# Designing an antibody Fv against ribosomal protein bS16

The target was small ribosomal subunit protein bS16: MVTIRLARGGAKKRPFYQVVVTDSRNARDGRFIERVGFFNPIATGQAEALRLDLDRIEHWLGLGATVSDRVSSLIKDAKKAA

The starting Fv, numbered sequentially along each chain, was: VH: QVQLVQSGAEVKKPGSSVKVSCKASGGAVNKFAVSWVRQAPGQGLEWMGWIFSRIDMTNYAQKFQGRVIITADESSNTAYMELNSLKSEDTAVYYCAKHMNGSDDGSELQPNAPFDIWGQGTMVTVSS VL: DIVLTQTPLSLPVSLGDQASISCRSSQSLVLIDGDNQLHWYLQKPGQSPKLLIYKASNRFSGVPDRFSGSGSGTDFTLKISRVEAEDLGVYFCSQTVTKSSFTFGAGTKLELK

Modelled complex:
């Protein structure tokens, strides 16, 4: 199953999430097909909290990828900001 | 489990619009994609488009692009299909259909799924 | 658009017969995960379509085991091992390969001789 989901990056005390396309058949410890954005839950000031490549996300959805509930929420947020 | 109940039959004049409702029960409309499919009398099935309201995403068949608007209202748990500039060839039964999820709790959303639950259909007749 | 060609368009049977319906696609229906996005529905007279088989060969919940689906790529078959009266109606194949061009076959009417 190919899925668009969050992958935790960053340091233990400073969470940073990459938004990635993964194949569950090969999804082991951070392996992914493509990075399509990021989400920084601790962004402050003018630091960018959310960036999604919506064109790439739509591309993968059109090929049959699924999307996790967490990423679905972020996509909605990104579309409102556009 | 999930059930889809559609609004009643409508008779419309050419050039007008129709808005058909599809109320979900047994599940939240923002937890699955909804397609609209029509069937002219004595004919086959024609897909019109889908909505996945969780991500504010819609997709329309090219034939209907510019004439169809598919929406969903999470507060009333209802999806809608509006077809504008009606012609006599738009006379058909209109169905809403739920896309099958990869998970019962709706944690995985998949646009390329088959339609596992269908509404009862709404007859729309367009005549002068 | 992906064209689905069903044969035959009409299939007269006696109860207890084996029935076989073909669906051929103008292009491959395999998605990136290897699944064939070809599905079968039955529409009984006066009713909404009902899902029978999804992803070529998976029986949907509650569908009797006399229904089976097979095939891959472009050539797919629905078989009914012993037709019962409740099986009469119109069978449609459908594909869900691209989000903007879901299509249906023209239908096969399964009817009594």
């Amino acid at each position: 199953m190919v899925t668009i989901r969050l992958a935790r990056g960053g340091a233990k005390k400073r969470p940073f999430y990459q938004v990635v396309v993964t194949d569950s058949r090969n999804a082991r410890d951070g392996r992914f097909i493509e990075r399509v954005g990021f989400f920084n839950p601790i962004a402050t000031g003018q630091a960018e909290a959310l960036r999604l490549d919506l064109d790439r996300i739509e591309h993968w959805l059109g090929l049959g990828a699924t999307v996790s509930d967490r990423v679905s929420s972020l996509i909605k947020d990104a579309k409102k900001a556009a | 489990q999930v059930q889809l109940v559609q609004s009643g039959a409508e008779v419309k004049k050419p050039g007008s619009s129709v808005k058909v409702s599809c109320k979900a029960s047994g599940g939240a409309v923002n937890k699955f994609a909804v397609s609209w499919v029509r069937q002219a009398p004595g004919q086959g099935l024609e897909w019109m488009g889908w909505i996945f309201s969780r991500i504010d995403m819609t997709n329309y068949a090219q034939k209907f692009q510019g004439r169809v608007i598919i929406t969903a209202d999470e507060s009333s748990n209802t999806a809608y299909m509006e077809l504008n500039s009606l012609k006599s060839e738009d006379t058909a039964v209109y169905y809403c259909a739920k896309h099958m999820n990869g998970s019962d709790d709706g944690s995985e959303l998949q646009p390329n799924a088959p339609f596992d639950i269908w509404g009862q259909g709404t007859m729309v007749t367009v005549s002068s | 658009d992906i064209v689905l060609t069903q044969t035959p368009l009409s299939l007269p049977v006696s109860l207890g017969d084996q029935a076989s319906i073909s669906c051929r696609s103008s292009q491959s229906l395999v998605l990136i995960d290897g699944d064939n996005q070809l599905h079968w529905y039955l529409q009984k007279p006066g009713q909404s379509p009902k899902l029978l088989i999804y992803k070529a060969s998976n029986r949907f919940s509650g569908v009797p085991d006399r229904f089976s689906g097979s095939g891959s790529g472009t050539d797919f078959t629905l078989k009914i091992s012993r037709v019962e009266a409740e099986d009469l109606g119109v069978y449609f194949c459908s594909q869900t390969v691209t989000k903007s061009s879901f299509t249906f076959g023209a239908g096969t009417k399964l009817e009594l001789k």

All structures and effects on binding here are a model's predictions, presumably reasonable but never measured.

## The CDR-H3 and CDR-L1 loops

The first design, VH S107Y, was predicted to be damaging. Ser107, in CDR-H3, had formed a hydrogen bond between its own backbone and that of target Asp69. With tyrosine there, the antibody could no longer be placed on the target with confidence. A backbone bond does not need a particular side chain, but it does need the loop to lie close, and a rigid aromatic ring may have prevented that.

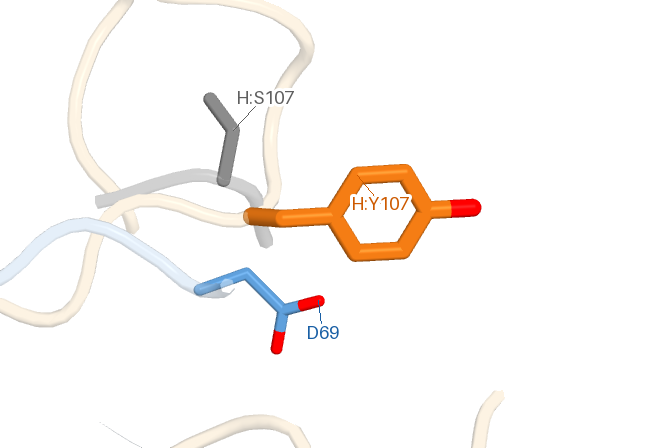
VH S107Y near target Asp69, with the old side chain in gray, the new one in orange and the target's residues in blue. In every panel, a dashed line is a polar contact in that particular model; only those that persist from model to model count as bonds in the text.

VH N112S, further along the same loop, was predicted to be tolerated, with no real gain or loss. Asn112 had rested against target Gly64, while the shorter serine only grazed Gly64 and Leu61. That contact therefore seemed to contribute little, and the starting design remained the running best.

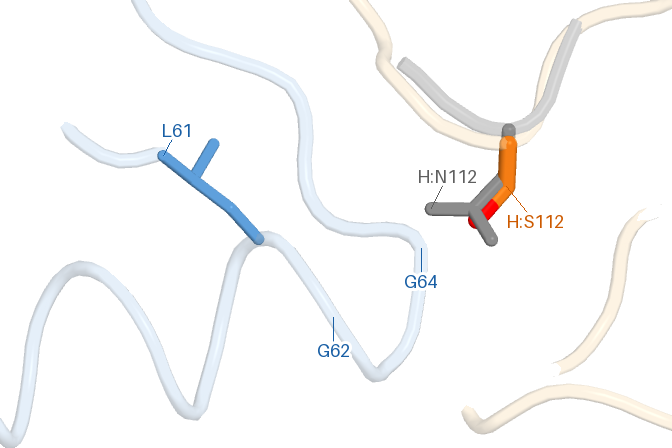
VH N112S with target Leu61, Gly62 and Gly64.

The prediction for VL I32F, in CDR-L1, was also neutral. Ile32 had sat on a hydrophobic patch formed by target Val2, Trp60 and Leu63. Phenylalanine kept Val2 and Leu63 but lost Trp60. The patch apparently accepted either nonpolar side chain without rewarding the larger one, and the mutation was not kept.

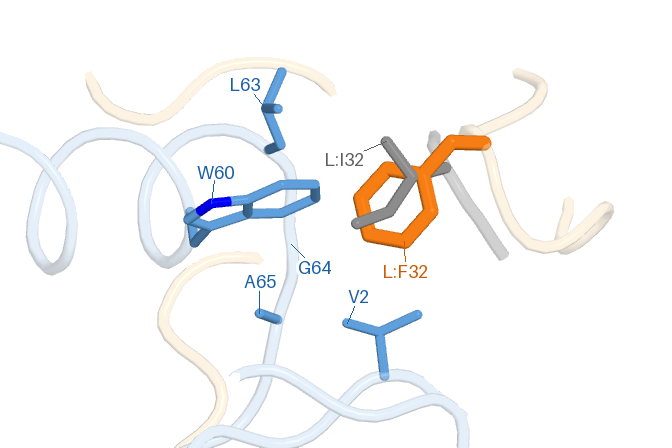
VL I32F with target Val2, Trp60, Leu63, Gly64 and Ala65.

## Around target Val67 and Ser72

Next came VH I55L + VH S103D + VL T98N, a combination predicted to be damaging. VH Ile55, in CDR-H2, had packed against Ser72 and Ile75 on a target helix. VH Ser103 had made no consistent contact, and VL Thr98 had only brushed target Gly62. The variant gave no reliable model of the complex. Reshaping the side chain at 55 could have spoiled its fit, but the other two mutations could also have been responsible.

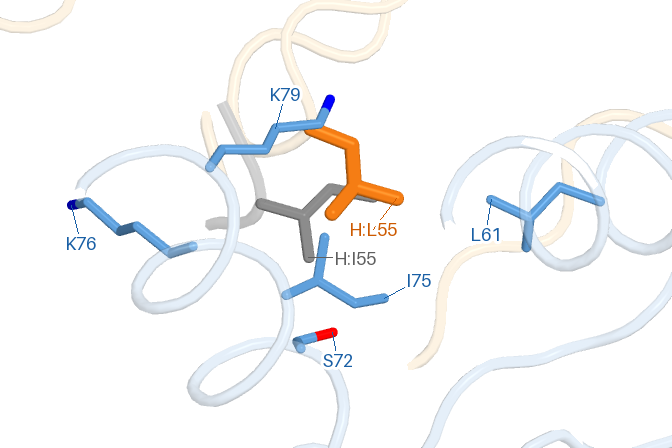
VH I55L with target Leu61, Ser72, Ile75, Lys76 and Lys79.

VH F52Y was likewise predicted to be damaging. Phe52, in CDR-H2, had made only glancing contact with target Val67, yet adding a hydroxyl left the binding arrangement uncertain. So light a contact did not explain the result, though the hydroxyl may have lacked room or a polar partner.

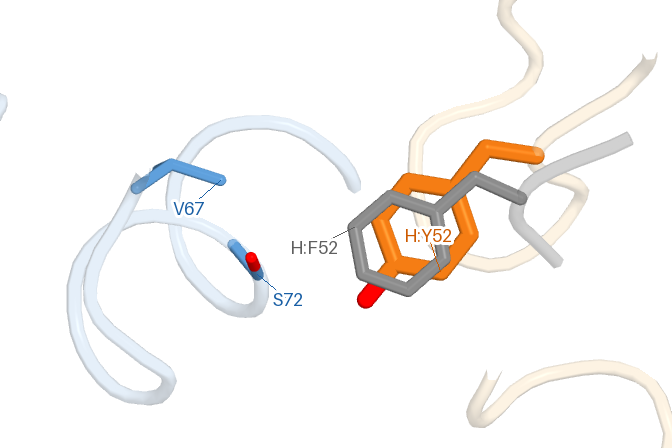
VH F52Y beside target Val67 and Ser72.

For VH L109P, the predicted effect was again damaging. The backbone of Leu109, in CDR-H3, had hydrogen-bonded to the backbone of Val67 in a target strand, and the proline variant found no dependable placement. Proline lacks an amide hydrogen and restricts the shape of a loop, either of which could have disrupted this pairing.

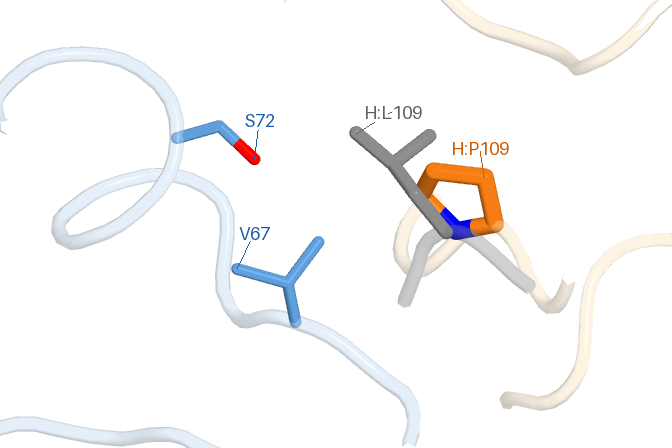
VH L109P beside target Val67 and Ser72.

At the same position, VH L109Y was predicted to be strongly advantageous and became the running best. Tyrosine preserved the backbone bond to target Val67, packed against Val67, Asp69 and Ser72, and added a hydrogen bond to Asp69. A broad ring with a polar tip seemed well suited to this partly nonpolar, partly polar surface. CDR-H2 gained as well: the backbone of VH Ser53 bonded to target Lys76, and VH Asp56 formed a salt bridge with the same lysine.

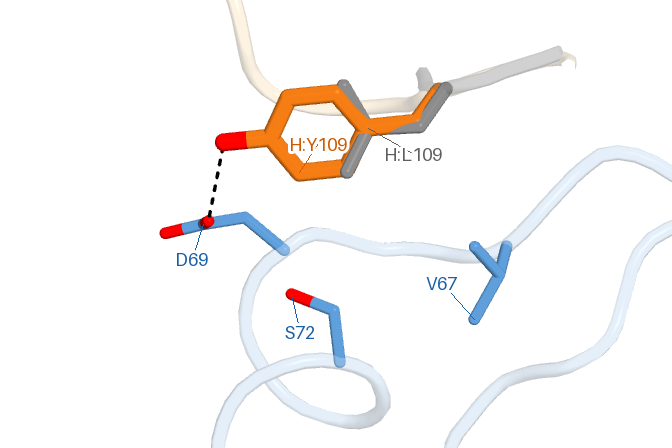
VH L109Y with target Val67, Asp69 and Ser72.

## Target Asp69 and the helix facing CDR-H2

Made on the Tyr109 design, VH R54K was predicted to be severely damaging. Arg54 had formed a salt bridge with target Asp69 and had both packed against and hydrogen-bonded to Ser72. Lysine kept the salt bridge and the packing but lost the hydrogen bond, and the links from VH Ser53 and Asp56 to target Lys76 disappeared too. In this setting, arginine's broader, forked tip may have helped hold CDR-H2 against the helix in a way that charge alone did not.

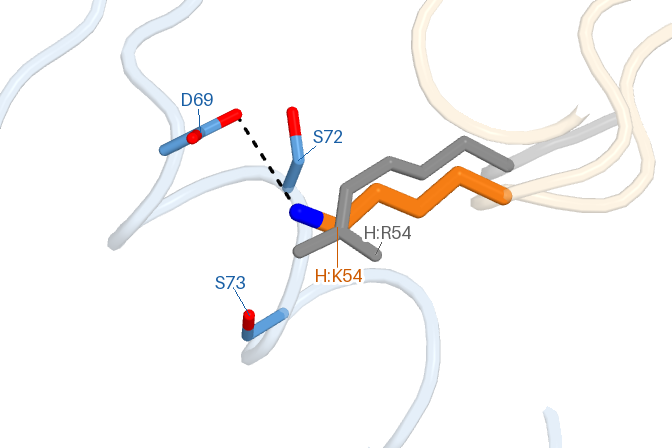
VH R54K with target Asp69, Ser72 and Ser73.

VH I55E + D56E + Y109W was also predicted to be very damaging. Ile55 had packed on target Ser72 and Ile75, Asp56 had paired with Lys76, and both had bonded to Lys79 through their backbones. Tyr109 had covered Val67, Asp69 and Ser72. No trustworthy complex emerged for the variant. A charge beside the hydrophobic Ile75, a longer acid at 56 and the loss of the tyrosine hydroxyl were all plausible causes, and this design could not separate them.

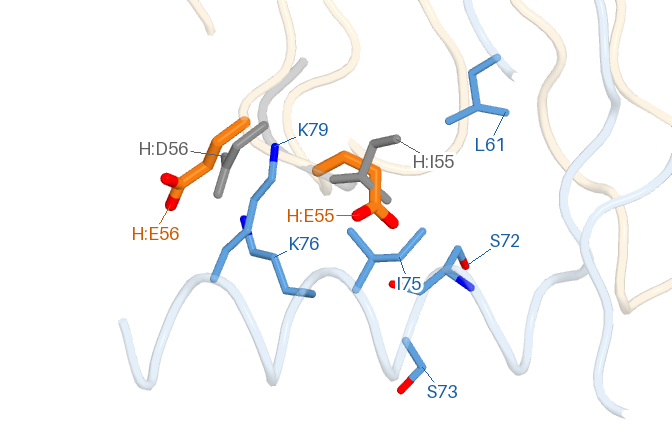
VH I55E + D56E, laid onto the earlier design's pose, with target Leu61, Ser72, Ser73, Ile75, Lys76 and Lys79.

VH S107K was predicted to be tolerated and left the running best unchanged. Lysine kept serine's backbone bond to target Asp69 but formed no salt bridge with it. Since a long, flexible side chain fitted here, the earlier trouble with tyrosine more likely came from its rigid bulk than from its length.

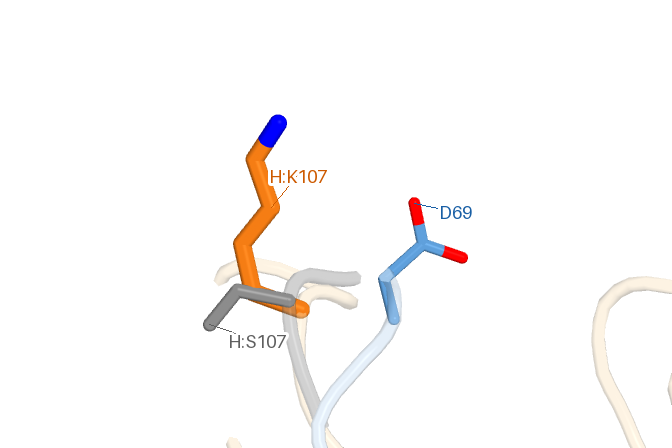
VH S107K next to target Asp69.

## CDR-H2, CDR-H3 and the target's N-terminus

The design combining VH R54K + VH P111I + VL D33N was predicted to be advantageous and took over as the running best. VH Lys54 held the salt bridge to target Asp69 and the packing on Ser72, and this time it also packed against and hydrogen-bonded to Ser73. VH Ile111 lay on target Leu61, as proline had. VL Asp33 had only rested on target Met1, whereas Asn33 packed on Met1 and Val2, hydrogen-bonded to the backbones of Val2 and Gly64, and reached Arg25 through its own backbone.

Nearby, VH Glu108 gained packing and a hydrogen bond with target Thr66, and VL Ile32 touched Gly64, although VH Asp56 lost its salt bridge to Lys76. Asparagine can donate hydrogen bonds to backbone carbonyls, which aspartate normally cannot, so it may have suited this spot better. Because R54K alone had been predicted to hurt, one or both of its partners presumably compensated for it or changed its surroundings. All three mutations were carried forward without any one earning the credit.

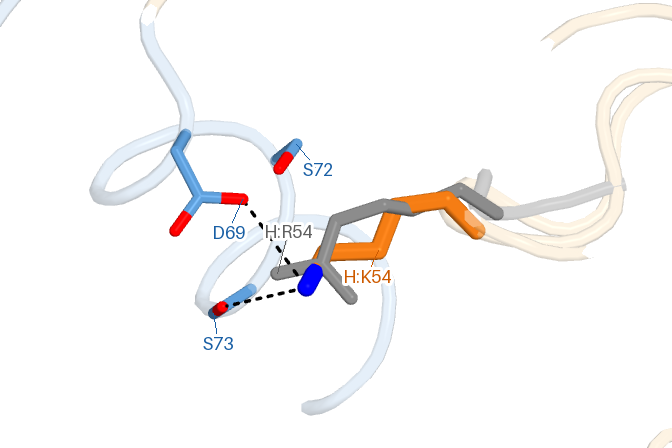
VH R54K with target Asp69, Ser72 and Ser73.

## The loops facing target Gly62 to Asp69

VL L31K was predicted to be damaging. Like leucine, lysine packed against target Leu63, and both it and VH Asn112 picked up hydrogen bonds to the backbone of Gly62. However, VH Gln110 lost its bond to the backbone of target Gly64, VL Ile32 left Gly64, and VL Asn33 left Met1. The new bonds seemed to come at the expense of the neighbours' fit.

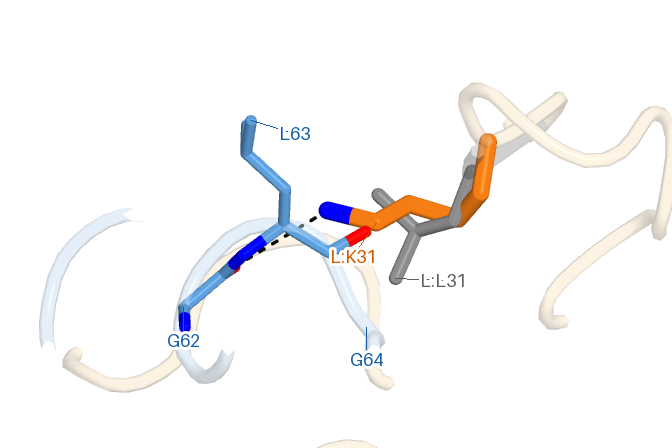
VL L31K with target Gly62, Leu63 and Gly64.

Tried again on the newer running best, VH S107K was once more predicted to be tolerated. The backbone bond to target Asp69 stayed, the positive charge found no partner, and serine was retained.

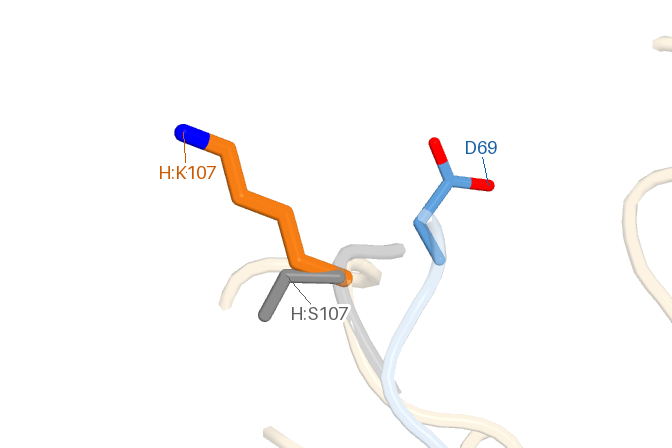
VH S107K next to target Asp69.

VH A113G, in CDR-H3, was predicted to be advantageous and became the running best. Neither alanine nor glycine made steady contact with the target, so the effect appeared to be indirect. VH Asp56 recovered its salt bridge with target Lys76, while VH Gln110 gave up its bond to Gly64 and its packing on Thr66. Glycine's backbone freedom may have let the loop settle differently, but the contacts alone did not account for the gain.

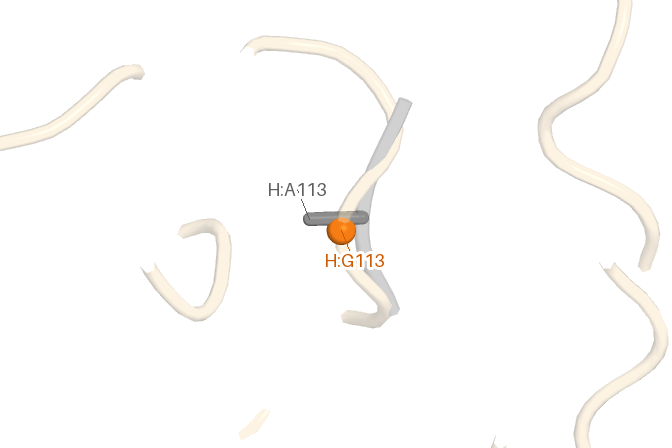
VH A113G, with no target residue close enough to be drawn.

## CDR-H2 and CDR-L1

VH S53H + VH D56S + VL L31Y was predicted to be damaging and was not kept. VH His53 lost the backbone bond that serine had made to target Lys76. VH Ser56 still bonded to Lys79 through its backbone but lost aspartate's packing and salt bridge with Lys76, while VH Lys54 gained a hydrogen bond to Ser72.

VL Tyr31 kept leucine's contact with target Leu63, added packing on Gly64 and hydrogen-bonded to the backbone from Gly62 to Gly64. Meanwhile, VL Ile32 lost its backbone bond to Leu63 and VL Asn33 lost its bond to Gly64, echoing the disturbance seen with Lys31. Either this shift or the looser hold on Lys76 could have driven the outcome.

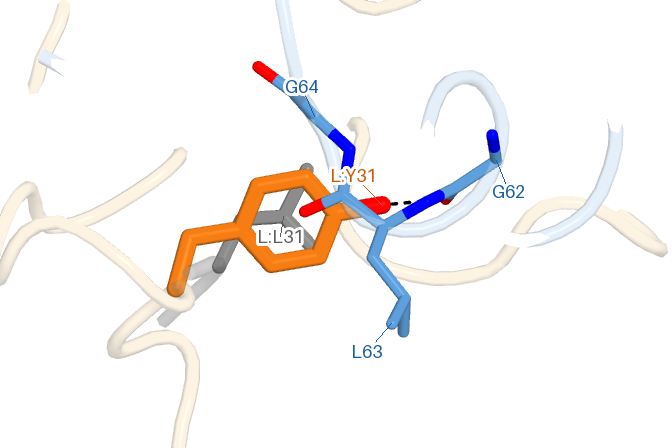
VL L31Y with target Gly62, Leu63 and Gly64.

## What bS16 wants from a binder

The best design overall carried VH R54K + L109Y + P111I + A113G and VL D33N. It was predicted to be far better than the start, with a confidently modelled interface.

Its sequence was: VH: QVQLVQSGAEVKKPGSSVKVSCKASGGAVNKFAVSWVRQAPGQGLEWMGWIFSKIDMTNYAQKFQGRVIITADESSNTAYMELNSLKSEDTAVYYCAKHMNGSDDGSEYQINGPFDIWGQGTMVTVSS VL: DIVLTQTPLSLPVSLGDQASISCRSSQSLVLINGDNQLHWYLQKPGQSPKLLIYKASNRFSGVPDRFSGSGSGTDFTLKISRVEAEDLGVYFCSQTVTKSSFTFGAGTKLELK

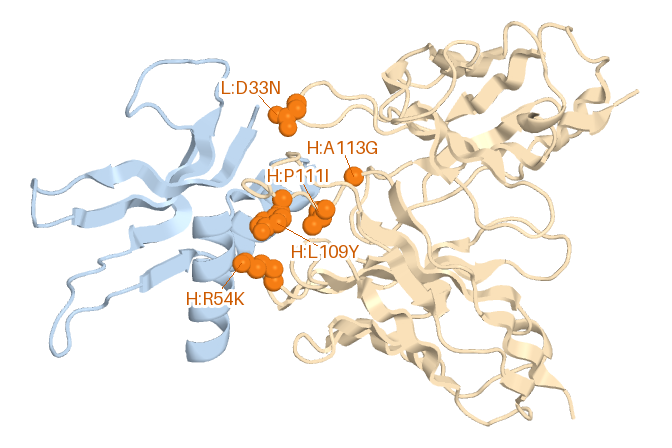
The whole final complex, with the target in pale blue, the binder in pale orange and the side chains that differ from the start as orange spheres.

The predictions favored a CDR-H3 whose backbone met target Val67 and Asp69, with tyrosine at VH 109 giving the clearest single gain. Serine or lysine suited VH 107, and glycine was preferred to alanine at VH 113.

Along the target helix, the favored design placed positive side chains at VH 31 and 54 against Asp69, isoleucine at VH 55 against Ile75, and acids at VH 56 and 74 against Lys76. Lysine at VH 54 was favored only in the company of VH Ile111 and VL Asn33. Elsewhere, nonpolar side chains at VH 111 and VL 31 and 32 covered target Leu61, Leu63, Trp60 and Val2, while VL Asn33 bonded to the exposed target backbone.

The predictions argued against proline at VH 109, tyrosine at VH 52 or 107, and lysine at VL 31. More broadly, they suggested caution with any new hydrogen bond that displaced its neighbours, and with swaps that looked conservative on paper.